Redesigning a minibinder for a Tat pathway signal sequence domain protein

The target was a Tat pathway signal sequence domain protein from Acetobacteraceae.

Target sequence: MRKLLLAAFAAASLAGPVLAQGSAVPGSAGGGHGHADQGPHGGRMQDVVGVHAELLVIERKVTIHLYDEGSKPVPAAGFSGSLLIGTGQAREVVQLAPGEGNSLVGEARTAPARGAAVTMQIKNPAGRSAQARF

Starting minibinder: GEEEAEELVDELFEKLEDIGDDREFALEAFYSFLREYREEFDEAFFEILLRRLRRYARRRNRRIGRDLMKIAEFYYENGDDDEAVDRIVERILQ

Every structure and every effect on binding described here was predicted by computer rather than measured.

The starting design served as the first template, and the first step swapped aspartate 86, in helix 5 of the binder, to phenylalanine. The result was far inferior by the score. Asp86 had made no consistent contact with the target, yet with Phe86 the binder could not be placed reliably. The contacts did not explain this, and Asp86 was retained.

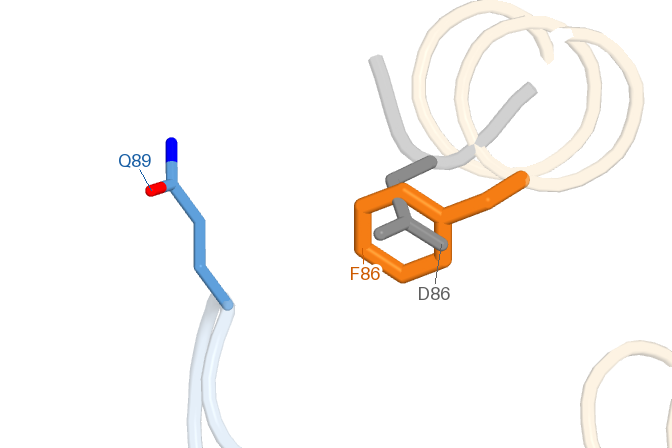
Aspartate 86 to phenylalanine near target Gln89, with the old side chain in gray, the new one in orange and the target in blue. Dashes in these pictures mark polar contacts in a single prediction; the text follows the consensus of the predictions, so the two can differ.

Swapping phenylalanine 25, in helix 2, to proline was predicted to be severely damaging. Phe25 had lain across a strand surface formed by target Ser82, Leu83, Leu84, Val93, Thr119 and Gln121, and the variant had no dependable binding mode. Proline cannot cover such a broad patch and can also distort a helix, so either effect may have contributed.

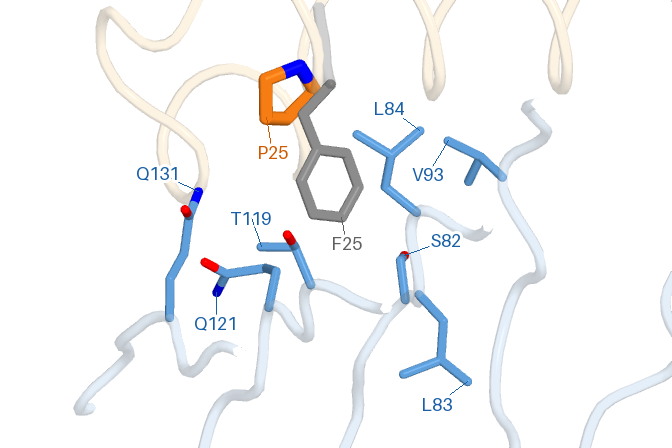
Phenylalanine 25 to proline, overlaid on the earlier pose, with target residues including Leu84, Val93, Thr119 and Gln121.

The next step took aspartate 18, in helix 1, to leucine, and the score placed it far below the template. Asp18 had formed a salt bridge with target Lys123 and rested against Ser129. Leucine has no charge to offer the lysine, which may be why the binder's placement became uncertain.

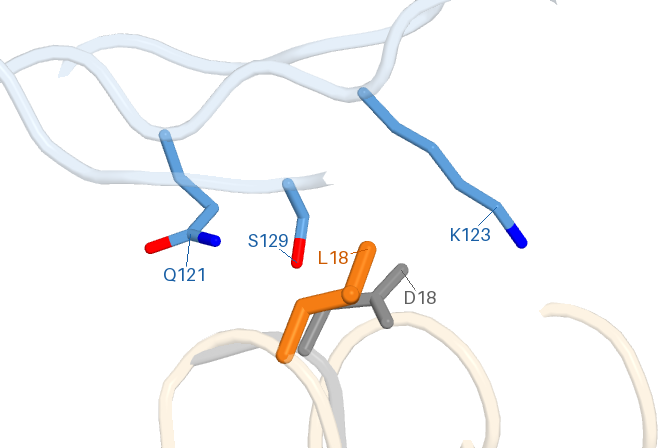
Aspartate 18 to leucine, beside target Gln121, Lys123 and Ser129.

Aspartate 18 to asparagine was also predicted to be highly damaging. Asparagine has nearly the shape of aspartate and can still form hydrogen bonds, but no convincing complex emerged. This closer comparison suggested that the negative charge facing target Lys123 was the important feature.

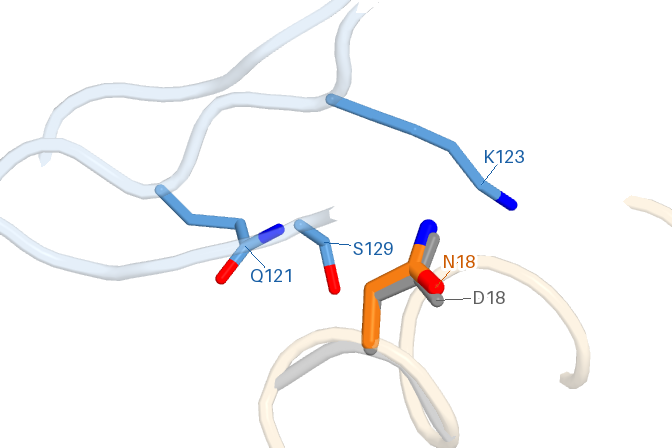
Aspartate 18 to asparagine, overlaid on the earlier pose, with target Gln121, Lys123 and Ser129.

In helix 2, arginine 35 to lysine was predicted to be tolerated, with the score about unchanged. Arg35 had lain against target Arg109 despite their like charges. Lys35 made no lasting contact, the binder shifted, and its Glu28 left target Val93. Relief from repulsion may have offset the lost packing. With nothing gained, the template kept Arg35.

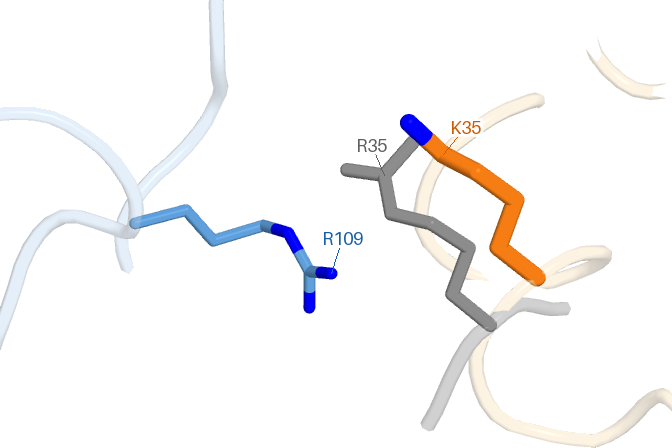
Arginine 35 to lysine, near target Arg109.

Glutamate 28 to glutamine, in the same helix, was inferior by the score. Glu28 had touched target Leu84, Arg91 and Val93 and formed a salt bridge with Arg91. Gln28 stayed against Leu84 and Arg91 but lost both the bridge and Val93 as the binder moved. New packing between binder Lys15 and target Gln95 apparently did not compensate.

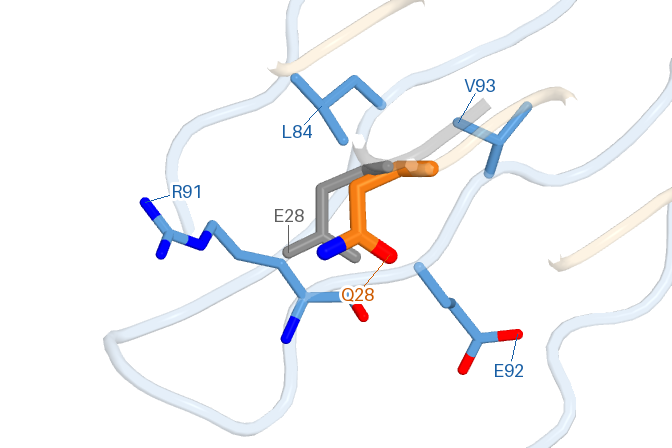
Glutamate 28 to glutamine, with target Leu84, Arg91, Glu92 and Val93.

Back in helix 1, aspartate 18 to phenylalanine gave a design much inferior by the score. The model could no longer settle on a placement for the binder. An aromatic ring offers more surface for packing, but that seemed no substitute for the charge pairing with target Lys123.

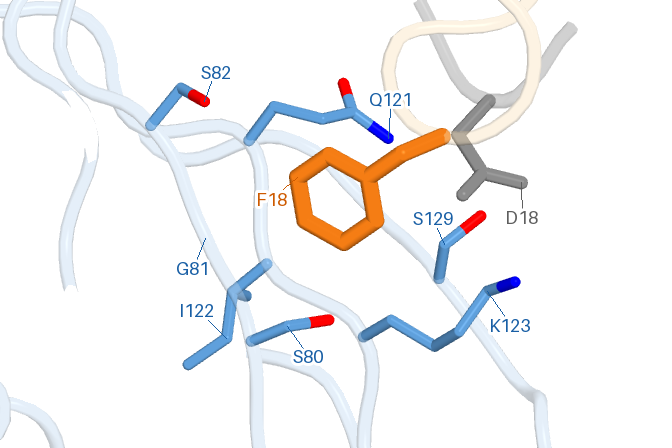
Aspartate 18 to phenylalanine, among target residues including Ser82, Gln121, Lys123 and Ser129.

Aspartate 22, in the loop between helices 1 and 2, was swapped to serine, and the predicted damage was large. Asp22 had only grazed target Gln131, yet the serine variant could not be docked with confidence. So faint a contact did not account for the loss, although an effect on the shape of the loop was possible.

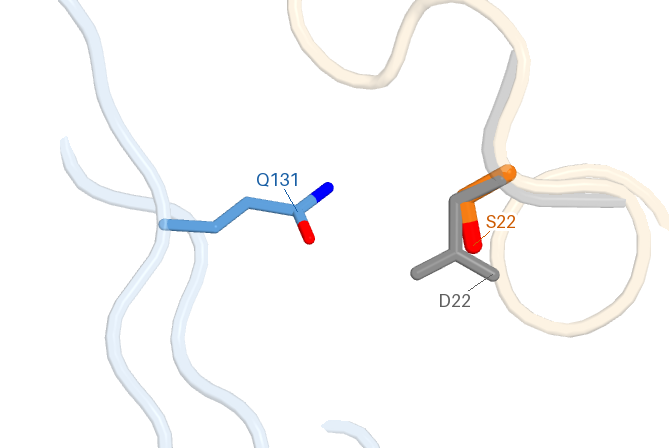
Aspartate 22 to serine, overlaid on the earlier pose, near target Gln131.

Alanine 29 to glycine, in helix 2, was predicted to be strongly damaging. The methyl group of Ala29 had sat against target Val93, and without it the complex was poorly defined. Glycine probably cost both a small hydrophobic contact and some stability in the helix that carried Phe25.

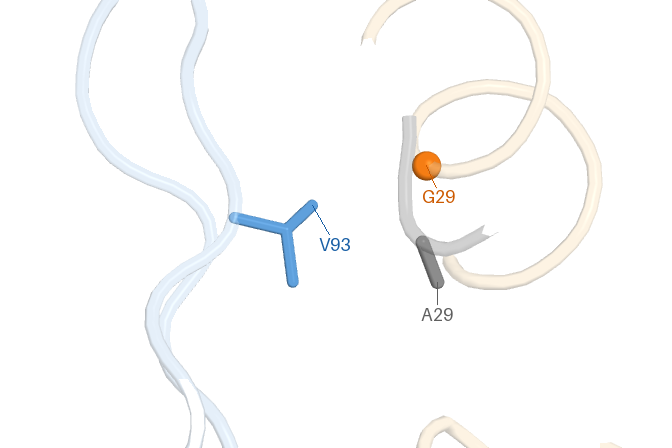
Alanine 29 to glycine, opposite target Val93.

Still working from the starting design, the following step swapped glutamate 28 to tyrosine, which proved far superior by the score. Tyr28 lay against target Leu84 and Arg91, giving up the salt bridge and the Val93 contact. Elsewhere, binder Lys15 gained packing against target Gln95, binder Asp22 hydrogen-bonded to target Gln131, and binder Ser32 bonded to the backbone of target Val93, while the backbone bond between binder Ile19 and Gln131 disappeared.

Glutamine had also removed the charge and had scored poorly, so neutrality alone could not explain the gain. More likely, the broad ring suited the leucine and the long arginine side chain and helped seat neighbouring parts of the binder. The Tyr28 design became the template.

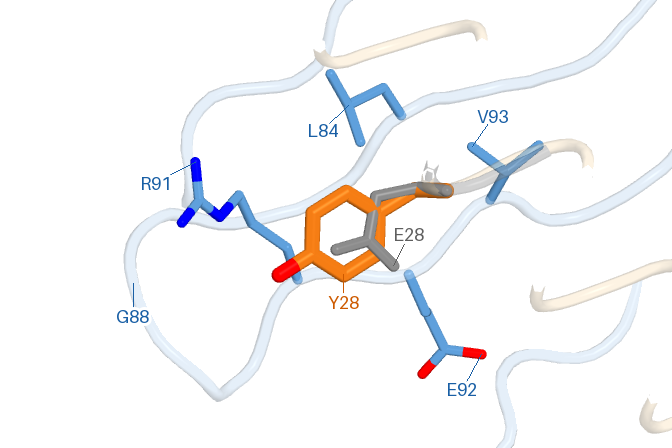
Glutamate 28 to tyrosine, with target Leu84, Gly88, Arg91, Glu92 and Val93.

Tyrosine 28 to histidine was inferior to this new template by the score. His28 still met target Leu84 and Arg91, but a salt bridge between binder Glu90 and Arg91 was lost. The smaller, more polar ring may have supported the arginine less well. Tyr28 stayed.

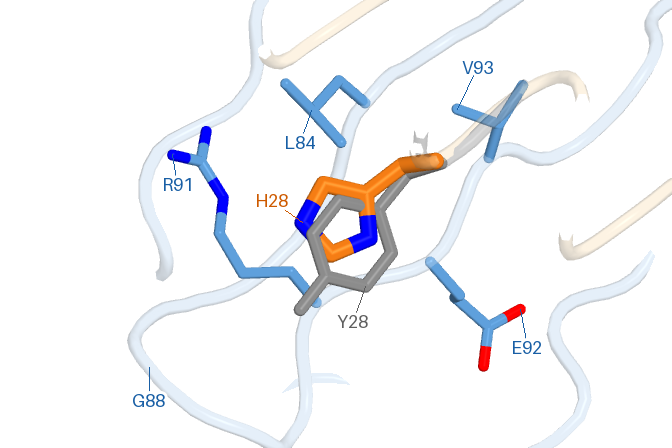
Tyrosine 28 to histidine, with target Leu84, Gly88, Arg91, Glu92 and Val93.

Aspartate 18 to alanine was predicted to be very damaging. In the template, Asp18 paired with target Lys123, touched Gln121 and Ser129, and shared a backbone hydrogen bond with Gln121. Ala18 merely brushed target Gln95 and Gln121. Packing was also lost between binder Ser32 and target Val93 and between binder Glu90 and target Gln89, suggesting that the aspartate helped position the whole binder.

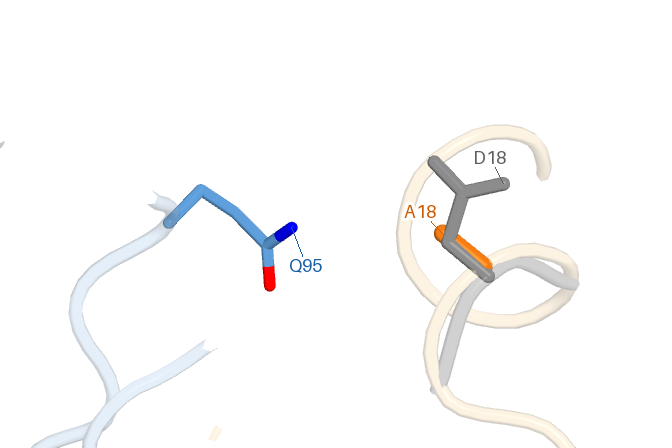
Aspartate 18 to alanine near target Gln95, with the old binder overlaid on the new pose.

In the loop, aspartate 22 to asparagine was predicted to be advantageous. Asn22 kept the hydrogen bond to target Gln131 and also nestled against that residue, and binder Ile19 regained its backbone bond to it. An amide can both donate and accept hydrogen bonds, which may suit a glutamine partner. Unlike the serine tried earlier, it also preserves the size and shape of aspartate. The template now carried Asn22 and Tyr28.

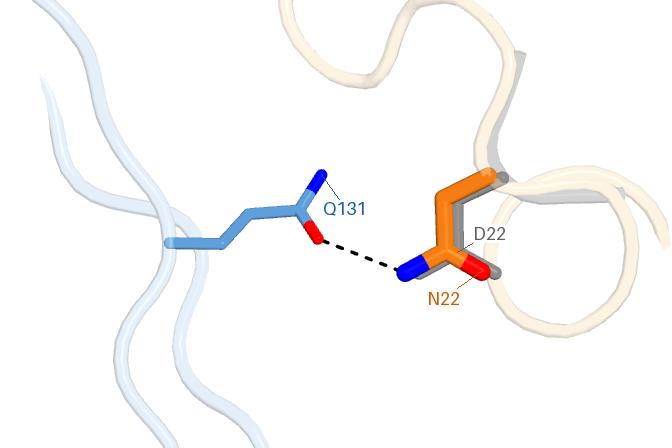
Aspartate 22 to asparagine, beside target Gln131.

Aspartate 18 to asparagine was then repeated on this template and was again far inferior by the score. The salt bridge to target Lys123 vanished, leaving Asn18 in only glancing contact with Gln95 and Gln121. The binder slid so that its Ile19 and Asn22 bonded to target Gln121, with contacts to Gln131 lost, and its Lys15 gave up the hydrogen bond to Gln95. The accepted swaps had evidently not made the charge dispensable.

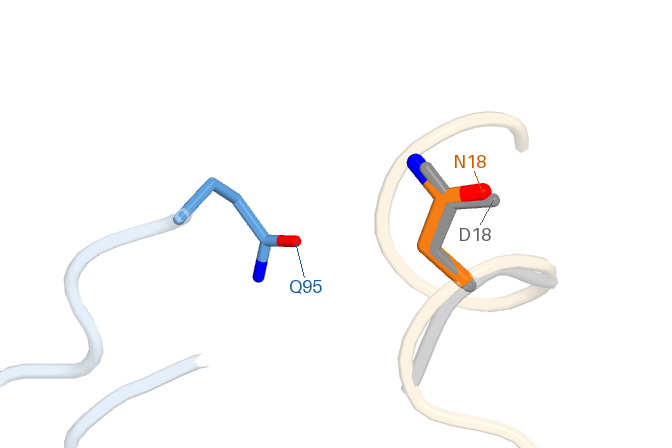
Aspartate 18 to asparagine near target Gln95, with the old binder overlaid on the new pose.

Aspartate 86 to phenylalanine, revisited on the same template, was predicted to be severely damaging. Whereas Asp86 had scarcely reached target Gln89, Phe86 pressed against the loop residues Gly88 and Gln89. However, the binder moved, breaking the links from its Asp18 to target Lys123, its Lys15 to Gln95 and its Ile19 to Gln131. New hydrogen bonds formed to target Gln121 and the Val93 backbone, but the added contacts seemed to come at the expense of a better overall fit.

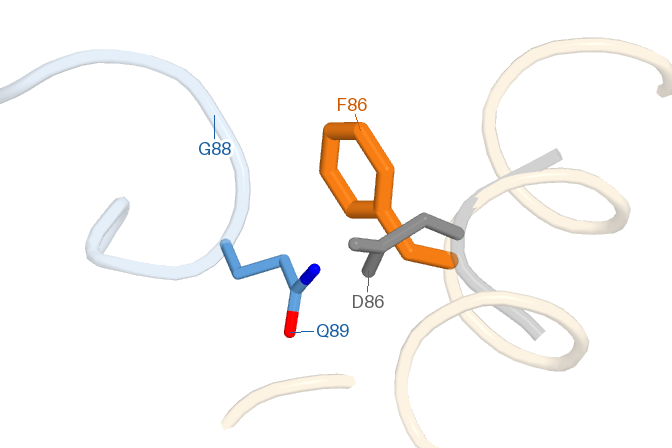
Aspartate 86 to phenylalanine beside target Gly88 and Gln89, with the old binder overlaid on the new pose.

Serine 32 to threonine, in helix 2, was inferior by the score. Ser32 had both bonded to the backbone of target Val93 and fitted against that residue, and Thr32 kept only the bond. The binder shifted, and its Asp18 lost the backbone bond with target Gln121. Threonine's extra methyl group may have been awkward to accommodate so close to the strand.

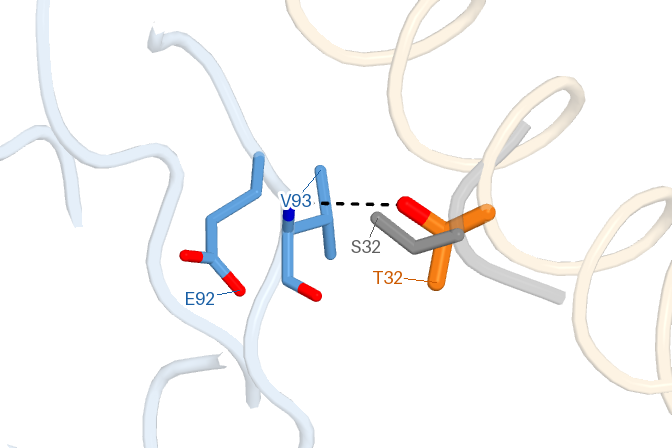
Serine 32 to threonine, next to target Glu92 and Val93.

When phenylalanine 25 was swapped to methionine, the score fell far below the template's. No reliable complex replaced the one in which the ring had covered target Leu84, Val93 and their neighbours. Methionine is hydrophobic and, unlike proline, comfortable in a helix, so the result pointed to a need for the flat, rigid ring itself.

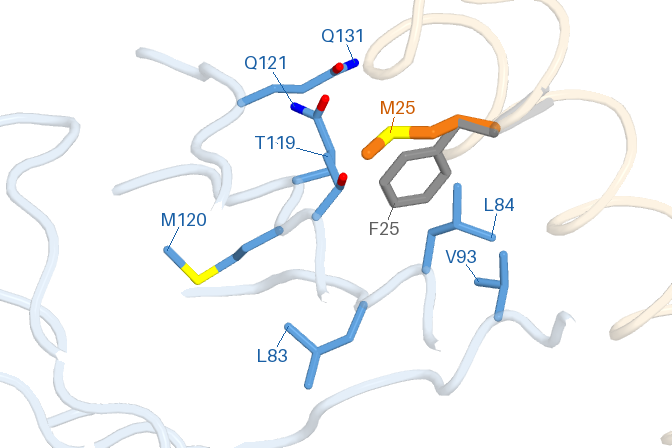
Phenylalanine 25 to methionine, overlaid on the earlier pose, with target residues including Leu84, Val93, Thr119 and Gln121.

Arginine 35 to methionine was predicted to be highly damaging. Met35 did not maintain the contact with target Arg109. In the altered pose, binder Ile19 and Asn22 lost contacts with target Gln131 and bonded to Gln121, and binder Lys15 lost its bond to target Gln95. Lysine had also given up Arg109 but had been tolerated, so a positive charge here may have mattered more than the contact. That inference was tentative, because the two swaps were made on different templates.

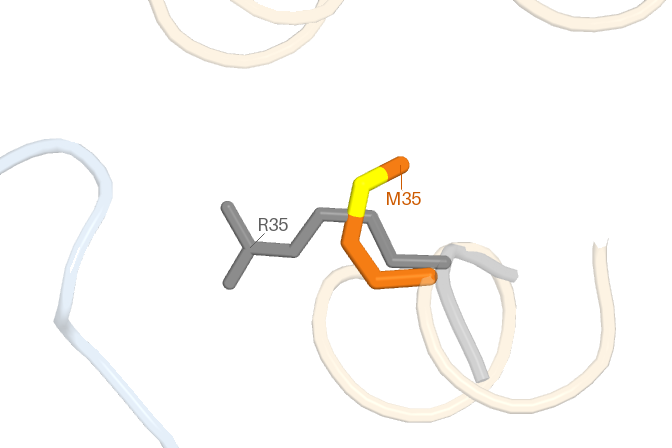
Arginine 35 to methionine, with the old binder overlaid on the new pose and no target residue near enough to draw.

One position along helix 2, glutamate 36 to serine was predicted to be tolerated, scoring about level with the template. Neither side chain engaged the target consistently, which fitted the neutral result, although the binder's position did change. The swap was not adopted.

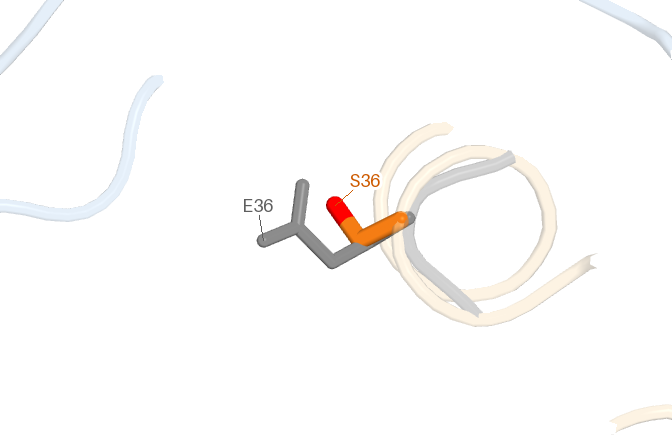
Glutamate 36 to serine, with the old binder overlaid on the new pose and no target residue near enough to draw.

The best design overall combined glutamate 28 to tyrosine with aspartate 22 to asparagine. It was far superior to the starting design by the score, and its interface was predicted with confidence.

Final minibinder: GEEEAEELVDELFEKLEDIGDNREFALYAFYSFLREYREEFDEAFFEILLRRLRRYARRRNRRIGRDLMKIAEFYYENGDDDEAVDRIVERILQ

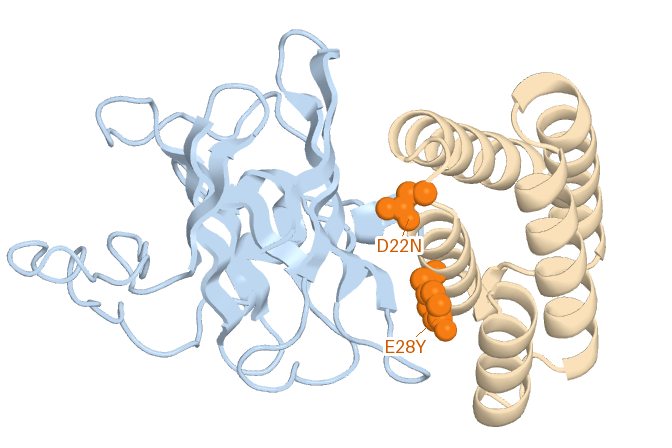
The whole final complex, with the target in pale blue, the binder in pale orange and the changed side chains, Asn22 and Tyr28, as orange spheres.

Taken together, the predictions favored a binder that laid aromatic side chains from helix 2 across the target's strands: phenylalanine at 25 over the patch around Leu84 and Val93, and tyrosine at 28 against Leu84 and Arg91. Beside target Val93 they favored small residues, with the methyl group of alanine at 29 and the hydroxyl of serine at 32.

Around this core, the predictions favored well-matched polar partners, above all a negatively charged aspartate at 18 for target Lys123, along with an asparagine at 22 for target Gln131. The final model also held hydrogen bonds from binder Lys15 and Ile19 to target Gln95 and Gln131, respectively, and salt bridges from binder Glu24 and Glu90 to target Arg91 and from binder Asp82 to target Arg109, although no swap tested these positions. A positive residue was preferred to methionine at 35. The changes to avoid, by the score, were neutralizing position 18, removing the ring at 25, and placing serine at 22, glutamine or histidine at 28, glycine at 29, threonine at 32 or phenylalanine at 86.